Design review of a minibinder against an alphaproteobacterial PAS domain

The starting design was a 63-residue minibinder with an N-terminal helix, β-strands and an aspartate-rich loop. It had no dependable predicted position on its target, a PAS domain-containing protein from Alphaproteobacteria. All structures and binding effects described here were computed, and none was measured in a laboratory.

Target sequence: MREITETEFGNGTLGRAFDYWNGIRGQSAWPMRRDLDPMDIGPALLPHSMLVDVDPVARNVRHRVVGTSFSDHFGRELTGTTLTEILSGSYLDFITELFMTSFERGAPIFSESRFRWDEGRLLRTWRLMMPLSRDGKSPDMSFVVQVFDQTPPPPLPKVKLFERGAWNDISERFSVFAVDAAVL

Starting design: MSIEELLKKIKKKLYKKHGKRVRLRWFEKDGDYYKLIFYYDDDDDDDDVVIKGSFDELEELVK

A model of the two together, with the target as the first chain:
């Protein structure tokens, strides 16, 4: 059983992203893609945001639009690429499962991970993945907001960990929280 | 002119030129330089329209 008892993200980048997504969906499980307006998201949040296409049958994720802070941290442009083109191994599986779990639950997924991009230093990153739908019938995109290596770290949500099964061996390096958007 | 007013004029010009309504998918601002990414209102696939330039260049575009 999922439980969320208070606002999880505060007024930081992730909190503003969640509040926006939650506001535009209203009483629905997820917003329609057309309801997402970058002018309302704004120039402070957009650099930390991306839109991805998610095909849960093919288990394929493609970056449609990637905010500029990602190129600052990864050293390359991700727009147009798929996850399999830039990630591999257990980390690819981890990130892929986050999107699949978000769609299966019809809900945002918050996660924390550490990874090494190329030969660079180990990056801590926190991300919120929020489902969207083009046709309103099922999710087929995700609105993702992600922050990197902050000091102090962003506020973490007070949620029960929900889906720790197949990811558990690496869970000490990854924290996964299901966010029940219906509560907020 | 505000960025919102400029966007309205750009959308109007794109509608006049292409016969289809567009929505703003994304924008970036770096100093005086803008990158505007639009998609067609009835087709949210890979057909993006990208317009780049300084604010002055974009104003000239909609003149």
């Amino acid at each position: 059983m999922r439980e969320i008892t208070e606002t999880e993200f505060g007024n930081g980048t992730l909190g503003r992203a969640f509040d926006y997504w939650n506001g535009i969906r209203g009483q629905s499980a997820w917003p329609m893609r057309r309801d997402l307006d970058p002018m309302d998201i704004g120039p402070a949040l957009l650099p930390h945001s991306m839109l991805v296409d998610v095909d849960p049958v093919a288990r394929n994720v493609r970056h449609r639009v990637v905010g500029t802070s990602f190129s600052d941290h990864f050293g390359r442009e991700l727009t147009g690429t798929t996850l399999t083109e830039i990630l591999s191994g257990s980390y690819l599986d981890f990130i892929t499962e986050l999107f699949m779990t978000s769609f299966e639950r019809g809900a945002p997924i918050f996660s924390e991970s550490r990874f090494r991009w190329d030969e660079g230093r180990l990056l801590r990153t926190w991300r919120l993945m929020m489902p969207l739908s083009r046709d309103g019938k099922s999710p087929d995109m995700s609105f993702v907001v992600q922050v990197f290596d902050q000091t102090p770290p962003p506020p973490l949500p007070k949620v029960k960990l929900f889906e720790r099964g197949a990811w558990n061996d690496i869970s000490e390096r990854f924290s996964v929280f299901a966010v029940d958007a219906a509560v907020l | 002119m505000s960025i919102e007013e400029l966007l309205k004029k750009i959308k109007k010009k794109l509608y006049k030129k292409h016969g289809k309504r567009v929505r703003l998918r994304w924008f970036e601002k770096d100093g005086d330089y803008y990158k505007l990414i639009f998609y067609y209102d009835d087709d949210d696939d890979d057909d993006d329209v990208v317009i780049k330039g300084s604010f002055d260049e974009l104003e000239e575009l909609v003149k």

Each design was made from, and compared with, the best one so far, called the template. Residues belong to the binder unless identified as the target's.

Design 1. Asp45Tyr+Asp46Ala replaced two loop aspartates, which had no assignable contacts in the starting design. After these mutations, the predicted affinity for the target was higher, and this design became the template. Tyr45 lay against target Arg134, while Ala46 grazed target Arg64. An aromatic ring suits the flat face of an arginine, and thinning the loop's crowded negative charge may also have helped.

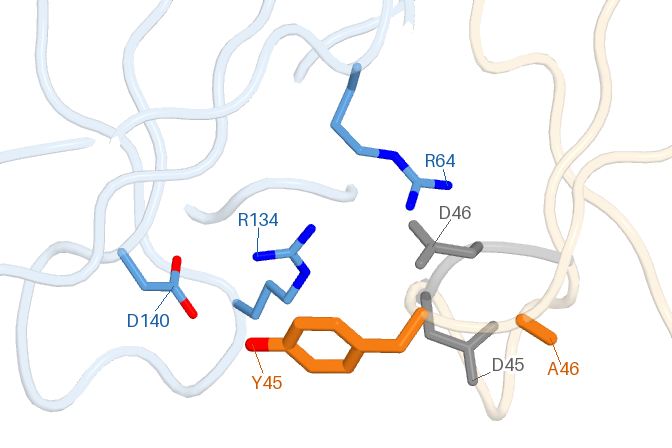
Asp45Tyr+Asp46Ala beside target Arg64, Arg134 and Asp140, with old side chains in gray, new ones in orange and target residues in blue. In every panel, a dashed line is a polar contact in that particular model; the text follows the consensus of the predictions, so the two can differ.

Design 2. Leu7Trp+Glu28Thr changed a helix leucine resting on target Met39 and a first-strand glutamate touching target Thr68. The pair was predicted to leave the binder holding the target less tightly, and was dropped. No reliable binding position remained. Tryptophan may have been too bulky beside the methionine, or the branched threonine a poor substitute for glutamate.

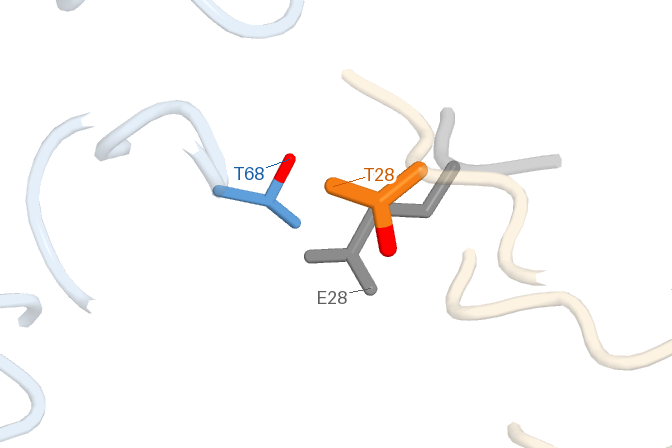
Glu28Thr beside target Thr68.

Design 3. Ile3Leu+Lys29Val altered a helix residue touching target Met39 and a first-strand lysine with no lasting target contact. For this variant, the computed strength of binding grew, and both mutations were kept. Leu3 still met target Met39, Val29 found no steady partner, and Tyr45 gained a hydrogen bond to target Arg134. Leucine may have fitted better, or valine's preference for strands may have steadied the fold.

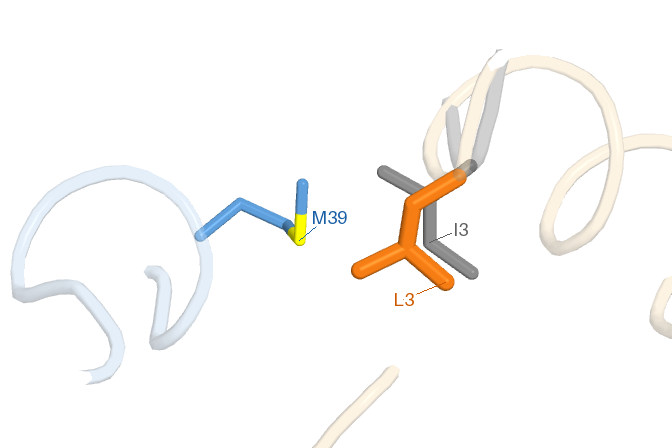
Ile3Leu beside target Met39.

Design 4. Leu24Ser+Phe27Met changed two first-strand residues that covered target Pro38 and Met39, with Phe27 also reaching target Pro43 and Leu46. Predicted binding worsened sharply, and the template stood. The binder could no longer be placed with confidence. A small polar serine and a flexible methionine probably covered this nonpolar patch poorly.

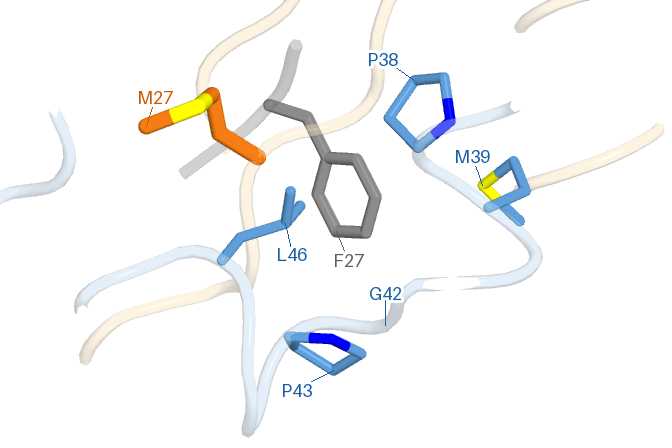
Phe27Met, laid onto the template's pose, near target Pro38, Met39, Pro43 and Leu46.

Design 5. Glu4Met+Leu24Ile replaced a helix glutamate that brushed target Met39 and the leucine lying on target Pro38 and Met39. Afterwards, the modelled affinity was much lower, and neither mutation was kept. Met4 now pressed against target Met39, while Ile24 retained only target Pro38. Isoleucine branches closer to the backbone than leucine, so shape may have mattered at position 24, although Met4 could also have been responsible.

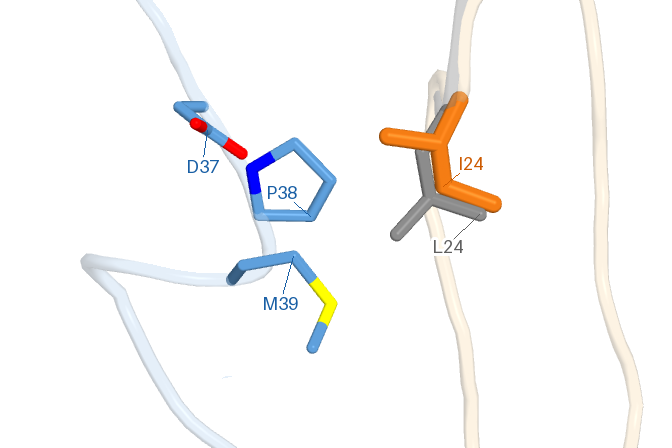
Leu24Ile near target Asp37, Pro38 and Met39.

Design 6. Phe27Leu+Ile37Thr removed the ring spanning the target's nonpolar patch and a second-strand isoleucine touching target Val65. In the prediction, this left the binder less tightly bound, so the template stayed. Leu27 only skimmed target Pro38, Met39 and Leu46, while Thr37 still met target Val65. Tyr45 moved its hydrogen bond from target Arg134 to target Asp140. Reduced hydrophobic burial at either mutated site was a plausible cause.

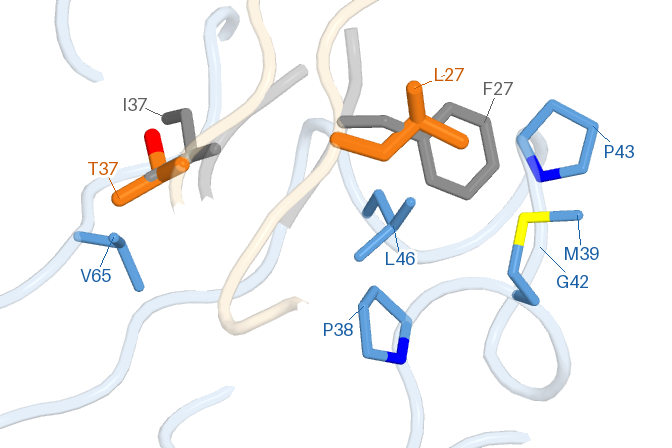
Phe27Leu+Ile37Thr with target Pro38, Met39, Pro43, Leu46 and Val65.

Design 7. Arg23Lys+Phe27Val exchanged a first-strand arginine in light contact with target Arg34, along with the same patch-covering phenylalanine. The variant's expected binding strength shrank greatly, and it was set aside. It had no settled position on the target. As with methionine and leucine, valine probably could not replace the ring's broad surface, though the lysine's share was unknown.

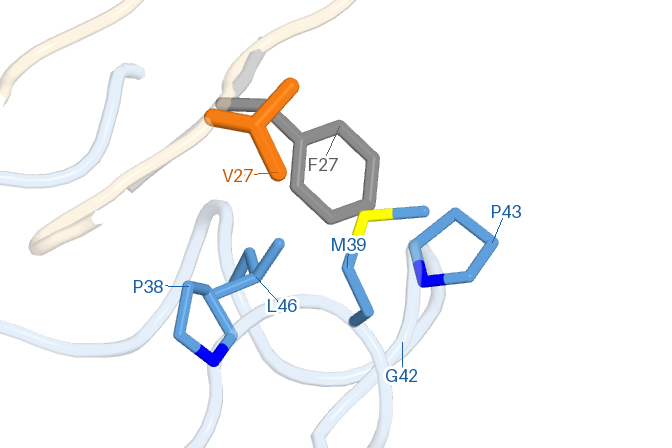
Phe27Val near target Pro38, Met39, Pro43 and Leu46.

Design 8. Glu4Thr+Asp48Tyr changed the glutamate at the edge of target Met39 and a loop aspartate salt-bridged to target Arg64. Computed binding worsened greatly, and the pair was discarded. No trustworthy arrangement of the complex emerged. Losing the salt bridge may have been costly, and threonine is also less favorable than glutamate in a helix.

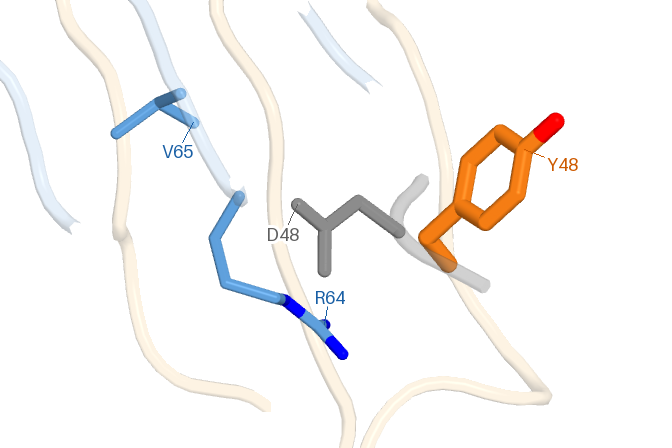
Asp48Tyr, superimposed on the template's pose, beside target Arg64 and Val65.

Design 9. Asp30Arg+Asp47Glu replaced aspartates in the first strand and the loop, neither in steady contact with the target. After these mutations, the predicted affinity was higher, and both entered the template. Arg30 formed a salt bridge with target Asp72, while Glu47 remained unengaged. Arg25 also gained contact with target Leu51, and Glu28 with target Pro47 and Gly67. The new charge pair may have seated the strand more closely, but neither mutation was tested alone.

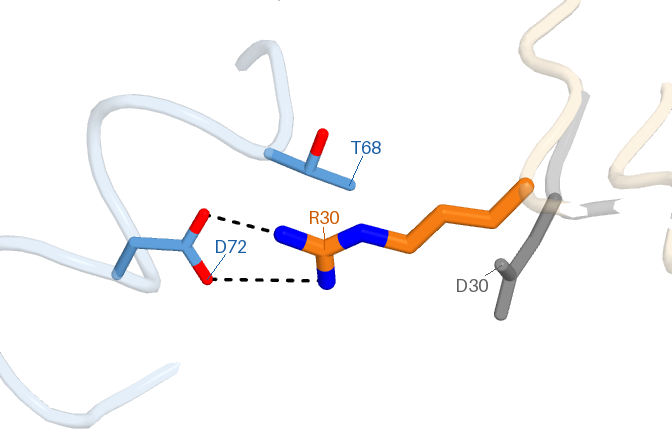
Asp30Arg beside target Thr68 and Asp72.

Design 10. Arg25Tyr+Asp44Leu changed two residues facing the target's arginine cluster. First-strand Arg25 lay against target Leu51, Arg64 and Val65, close to the like charges of target Arg33, Arg64 and Arg134. Asp44, in the loop, formed salt bridges with target Arg33 and Arg134 and a backbone hydrogen bond to target Arg64. The mutations were predicted to leave the binder far less tightly bound, and were dropped. Its placement became uncertain, possibly because leucine could not replace those salt bridges, whatever repulsion the tyrosine relieved.

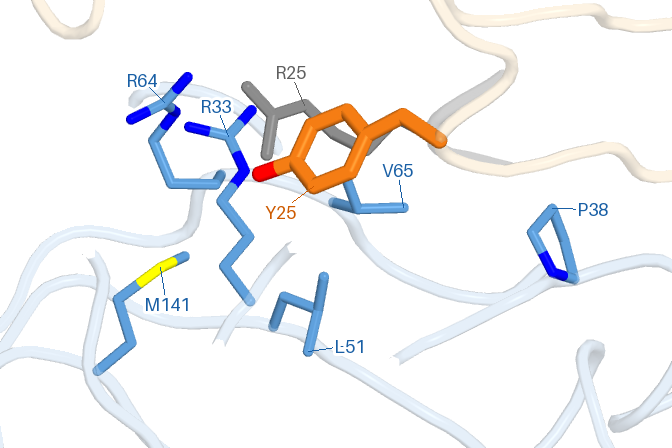
Arg25Tyr among target Arg33, Leu51, Arg64 and Val65.

Design 11. Leu24Ala+Arg25Gln shortened the leucine on target Pro38 and Met39 and neutralized the arginine on target Leu51, Arg64 and Val65. For this variant, modelled binding strength fell steeply, and the template was retained. No dependable complex was obtained. Both replacements were shorter, so lost packing was a likely cause.

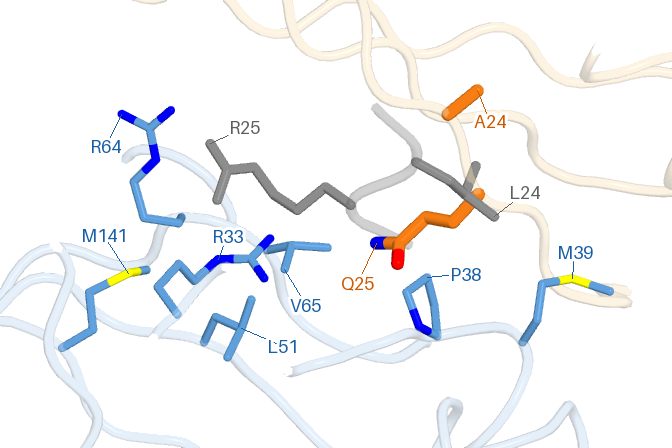
Leu24Ala+Arg25Gln, laid onto the template's pose, with target Pro38, Met39, Leu51, Arg64 and Val65.

Design 12. Glu28Tyr+Tyr45Phe changed two hydrogen-bonding residues. Glu28 touched target Pro47, Gly67 and Thr68, bonding to that threonine's side chain and backbone. Tyr45 rested on target Arg134 and by then bonded to target Asp140, with a backbone hydrogen bond to target Arg64. Predicted binding worsened, and neither mutation was kept. Tyr28 touched target Val66 and Thr68 and bonded to the valine's backbone, while Phe45 kept only its contact with target Arg134. Arg25 lost target Leu51, Phe27 lost target Pro43, and Arg30 lost its salt bridge to target Asp72. The missing polar interactions may together explain the decline.

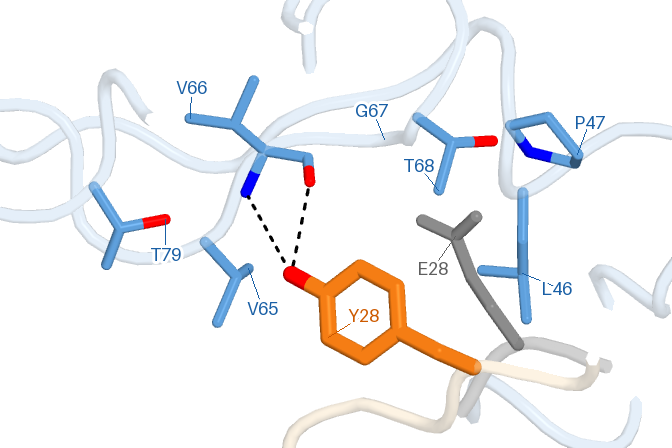
Glu28Tyr near target Pro47, Val66, Gly67 and Thr68.

Design 13. Leu24Glu+Glu28Ala replaced the leucine covering target Pro38 and Met39 and the glutamate bonded to target Thr68. Afterwards, the computed affinity was far lower, and the template stood. The binder found no reliable seat. A carboxylate is costly to bury against nonpolar residues and alanine's side chain cannot hydrogen-bond, so either could have contributed.

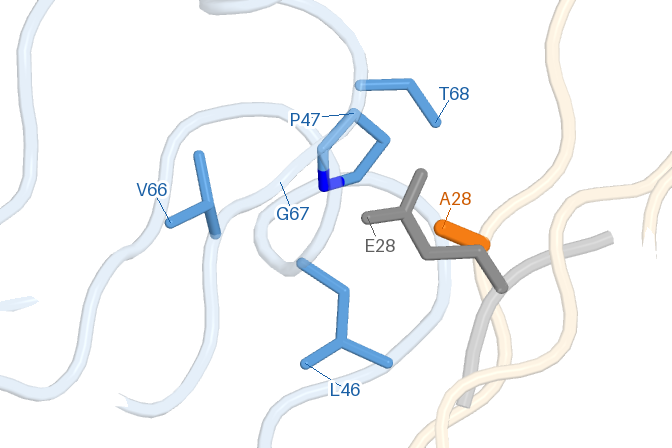
Glu28Ala near target Pro47, Gly67 and Thr68.

Design 14. Arg25Val+Glu28Ile put branched hydrophobic residues in place of the arginine lying across target Leu51, Arg64 and Val65 and the glutamate at target Thr68. The binder was predicted to hold the target much less tightly, and the design was set aside. Its contacts could not be assigned. Valine probably lacked arginine's reach, and isoleucine offered no polar group.

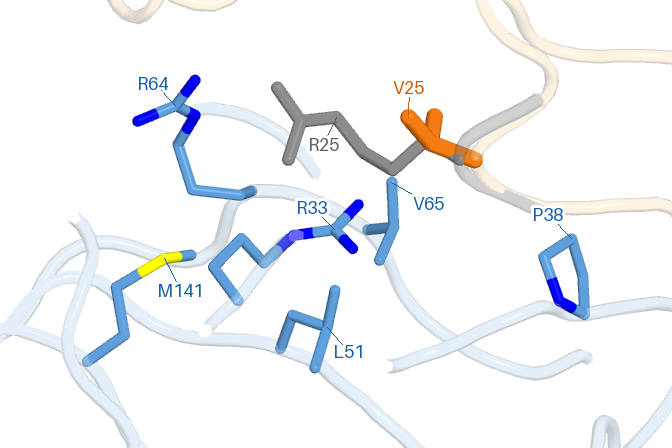
Arg25Val among target Arg33, Leu51, Arg64 and Val65.

Design 15. Glu28Asn+Tyr45Arg replaced the glutamate bonded to target Thr68 and the tyrosine contacting target Arg64, Arg134 and Asp140. For this variant, the predicted strength of binding grew, and it became the template. Asn28 touched target Thr68 and hydrogen-bonded to the backbone of target Val66. Arg45 formed a salt bridge with target Asp140 and lay against target Arg134 despite their like charges. Design 12 had made the same backbone bond and likewise lost Arg25's contact with target Leu51 and Phe27's with target Pro43. The difference may therefore have come from the new salt bridge and the survival of Arg30's.

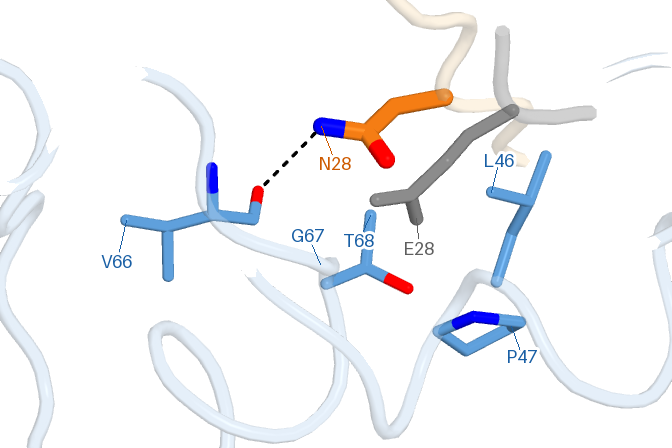
Glu28Asn near target Val66, Gly67 and Thr68.

Design 16. Glu4Trp+Leu24Arg enlarged the residue grazing target Met39 and replaced the leucine on target Pro38 and Met39. Modelled binding worsened markedly, and the pair was dropped. No convincing placement remained. Arginine probably suited the nonpolar patch poorly, though the tryptophan's bulk may also have interfered.

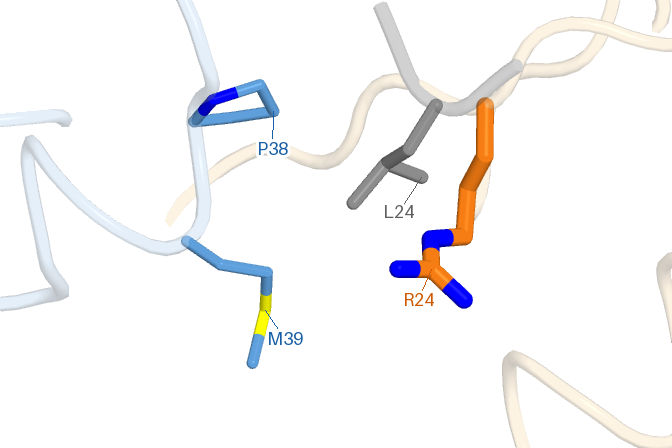
Leu24Arg, superimposed on the template's pose, beside target Pro38 and Met39.

The best design overall was design 15, carrying Ile3Leu+Glu28Asn+Lys29Val+Asp30Arg+Asp45Arg+Asp46Ala+Asp47Glu. Its predicted binding was far better than the starting design's, and its interface was modelled with confidence.

Final design: MSLEELLKKIKKKLYKKHGKRVRLRWFNVRGDYYKLIFYYDDDDRAEDVVIKGSFDELEELVK

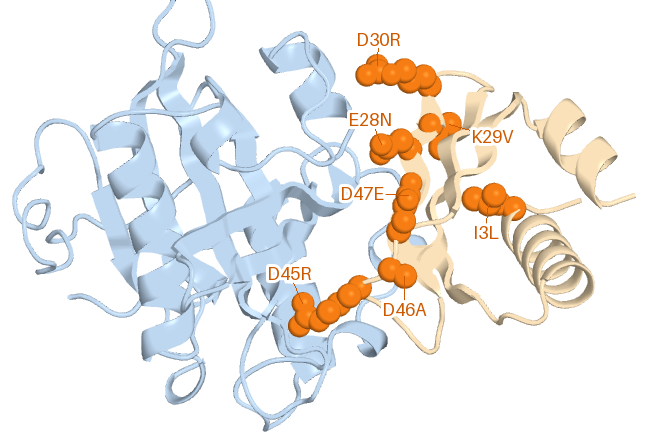
The final complex, with the target in pale blue, the binder in pale orange and side chains that differ from the start as orange spheres.

The predictions favored a hydrophobic center built on the binder's first strand. Leu24 and Phe27 covered target Pro38 and Met39, with Leu3 and Leu7 joining them on the methionine. Trp26, never varied, lay against target Leu46, Ser49, Met50, Leu51 and Val65, and Ile37 also met that valine.

Around this center, they favored complementary charges: acidic Asp41, Asp44 and Asp48 facing target Arg34, the Arg33 and Arg134 pair, and Arg64 respectively, and basic Arg30 and Arg45 facing target Asp72 and Asp140. The preferred designs had a hydrogen-bonding asparagine or glutamate at position 28 and kept the long Arg25 despite its positive neighbors.

The predictions argued against replacing Leu24, even with isoleucine, removing the ring at position 27, substituting Arg25, or trading the salt-bridged loop aspartates for uncharged residues. Every design that changed Glu4 also fared much worse, although its slight contact did not explain why. Because all mutations came in pairs, these preferences remained inferences, best supported where several variants agreed.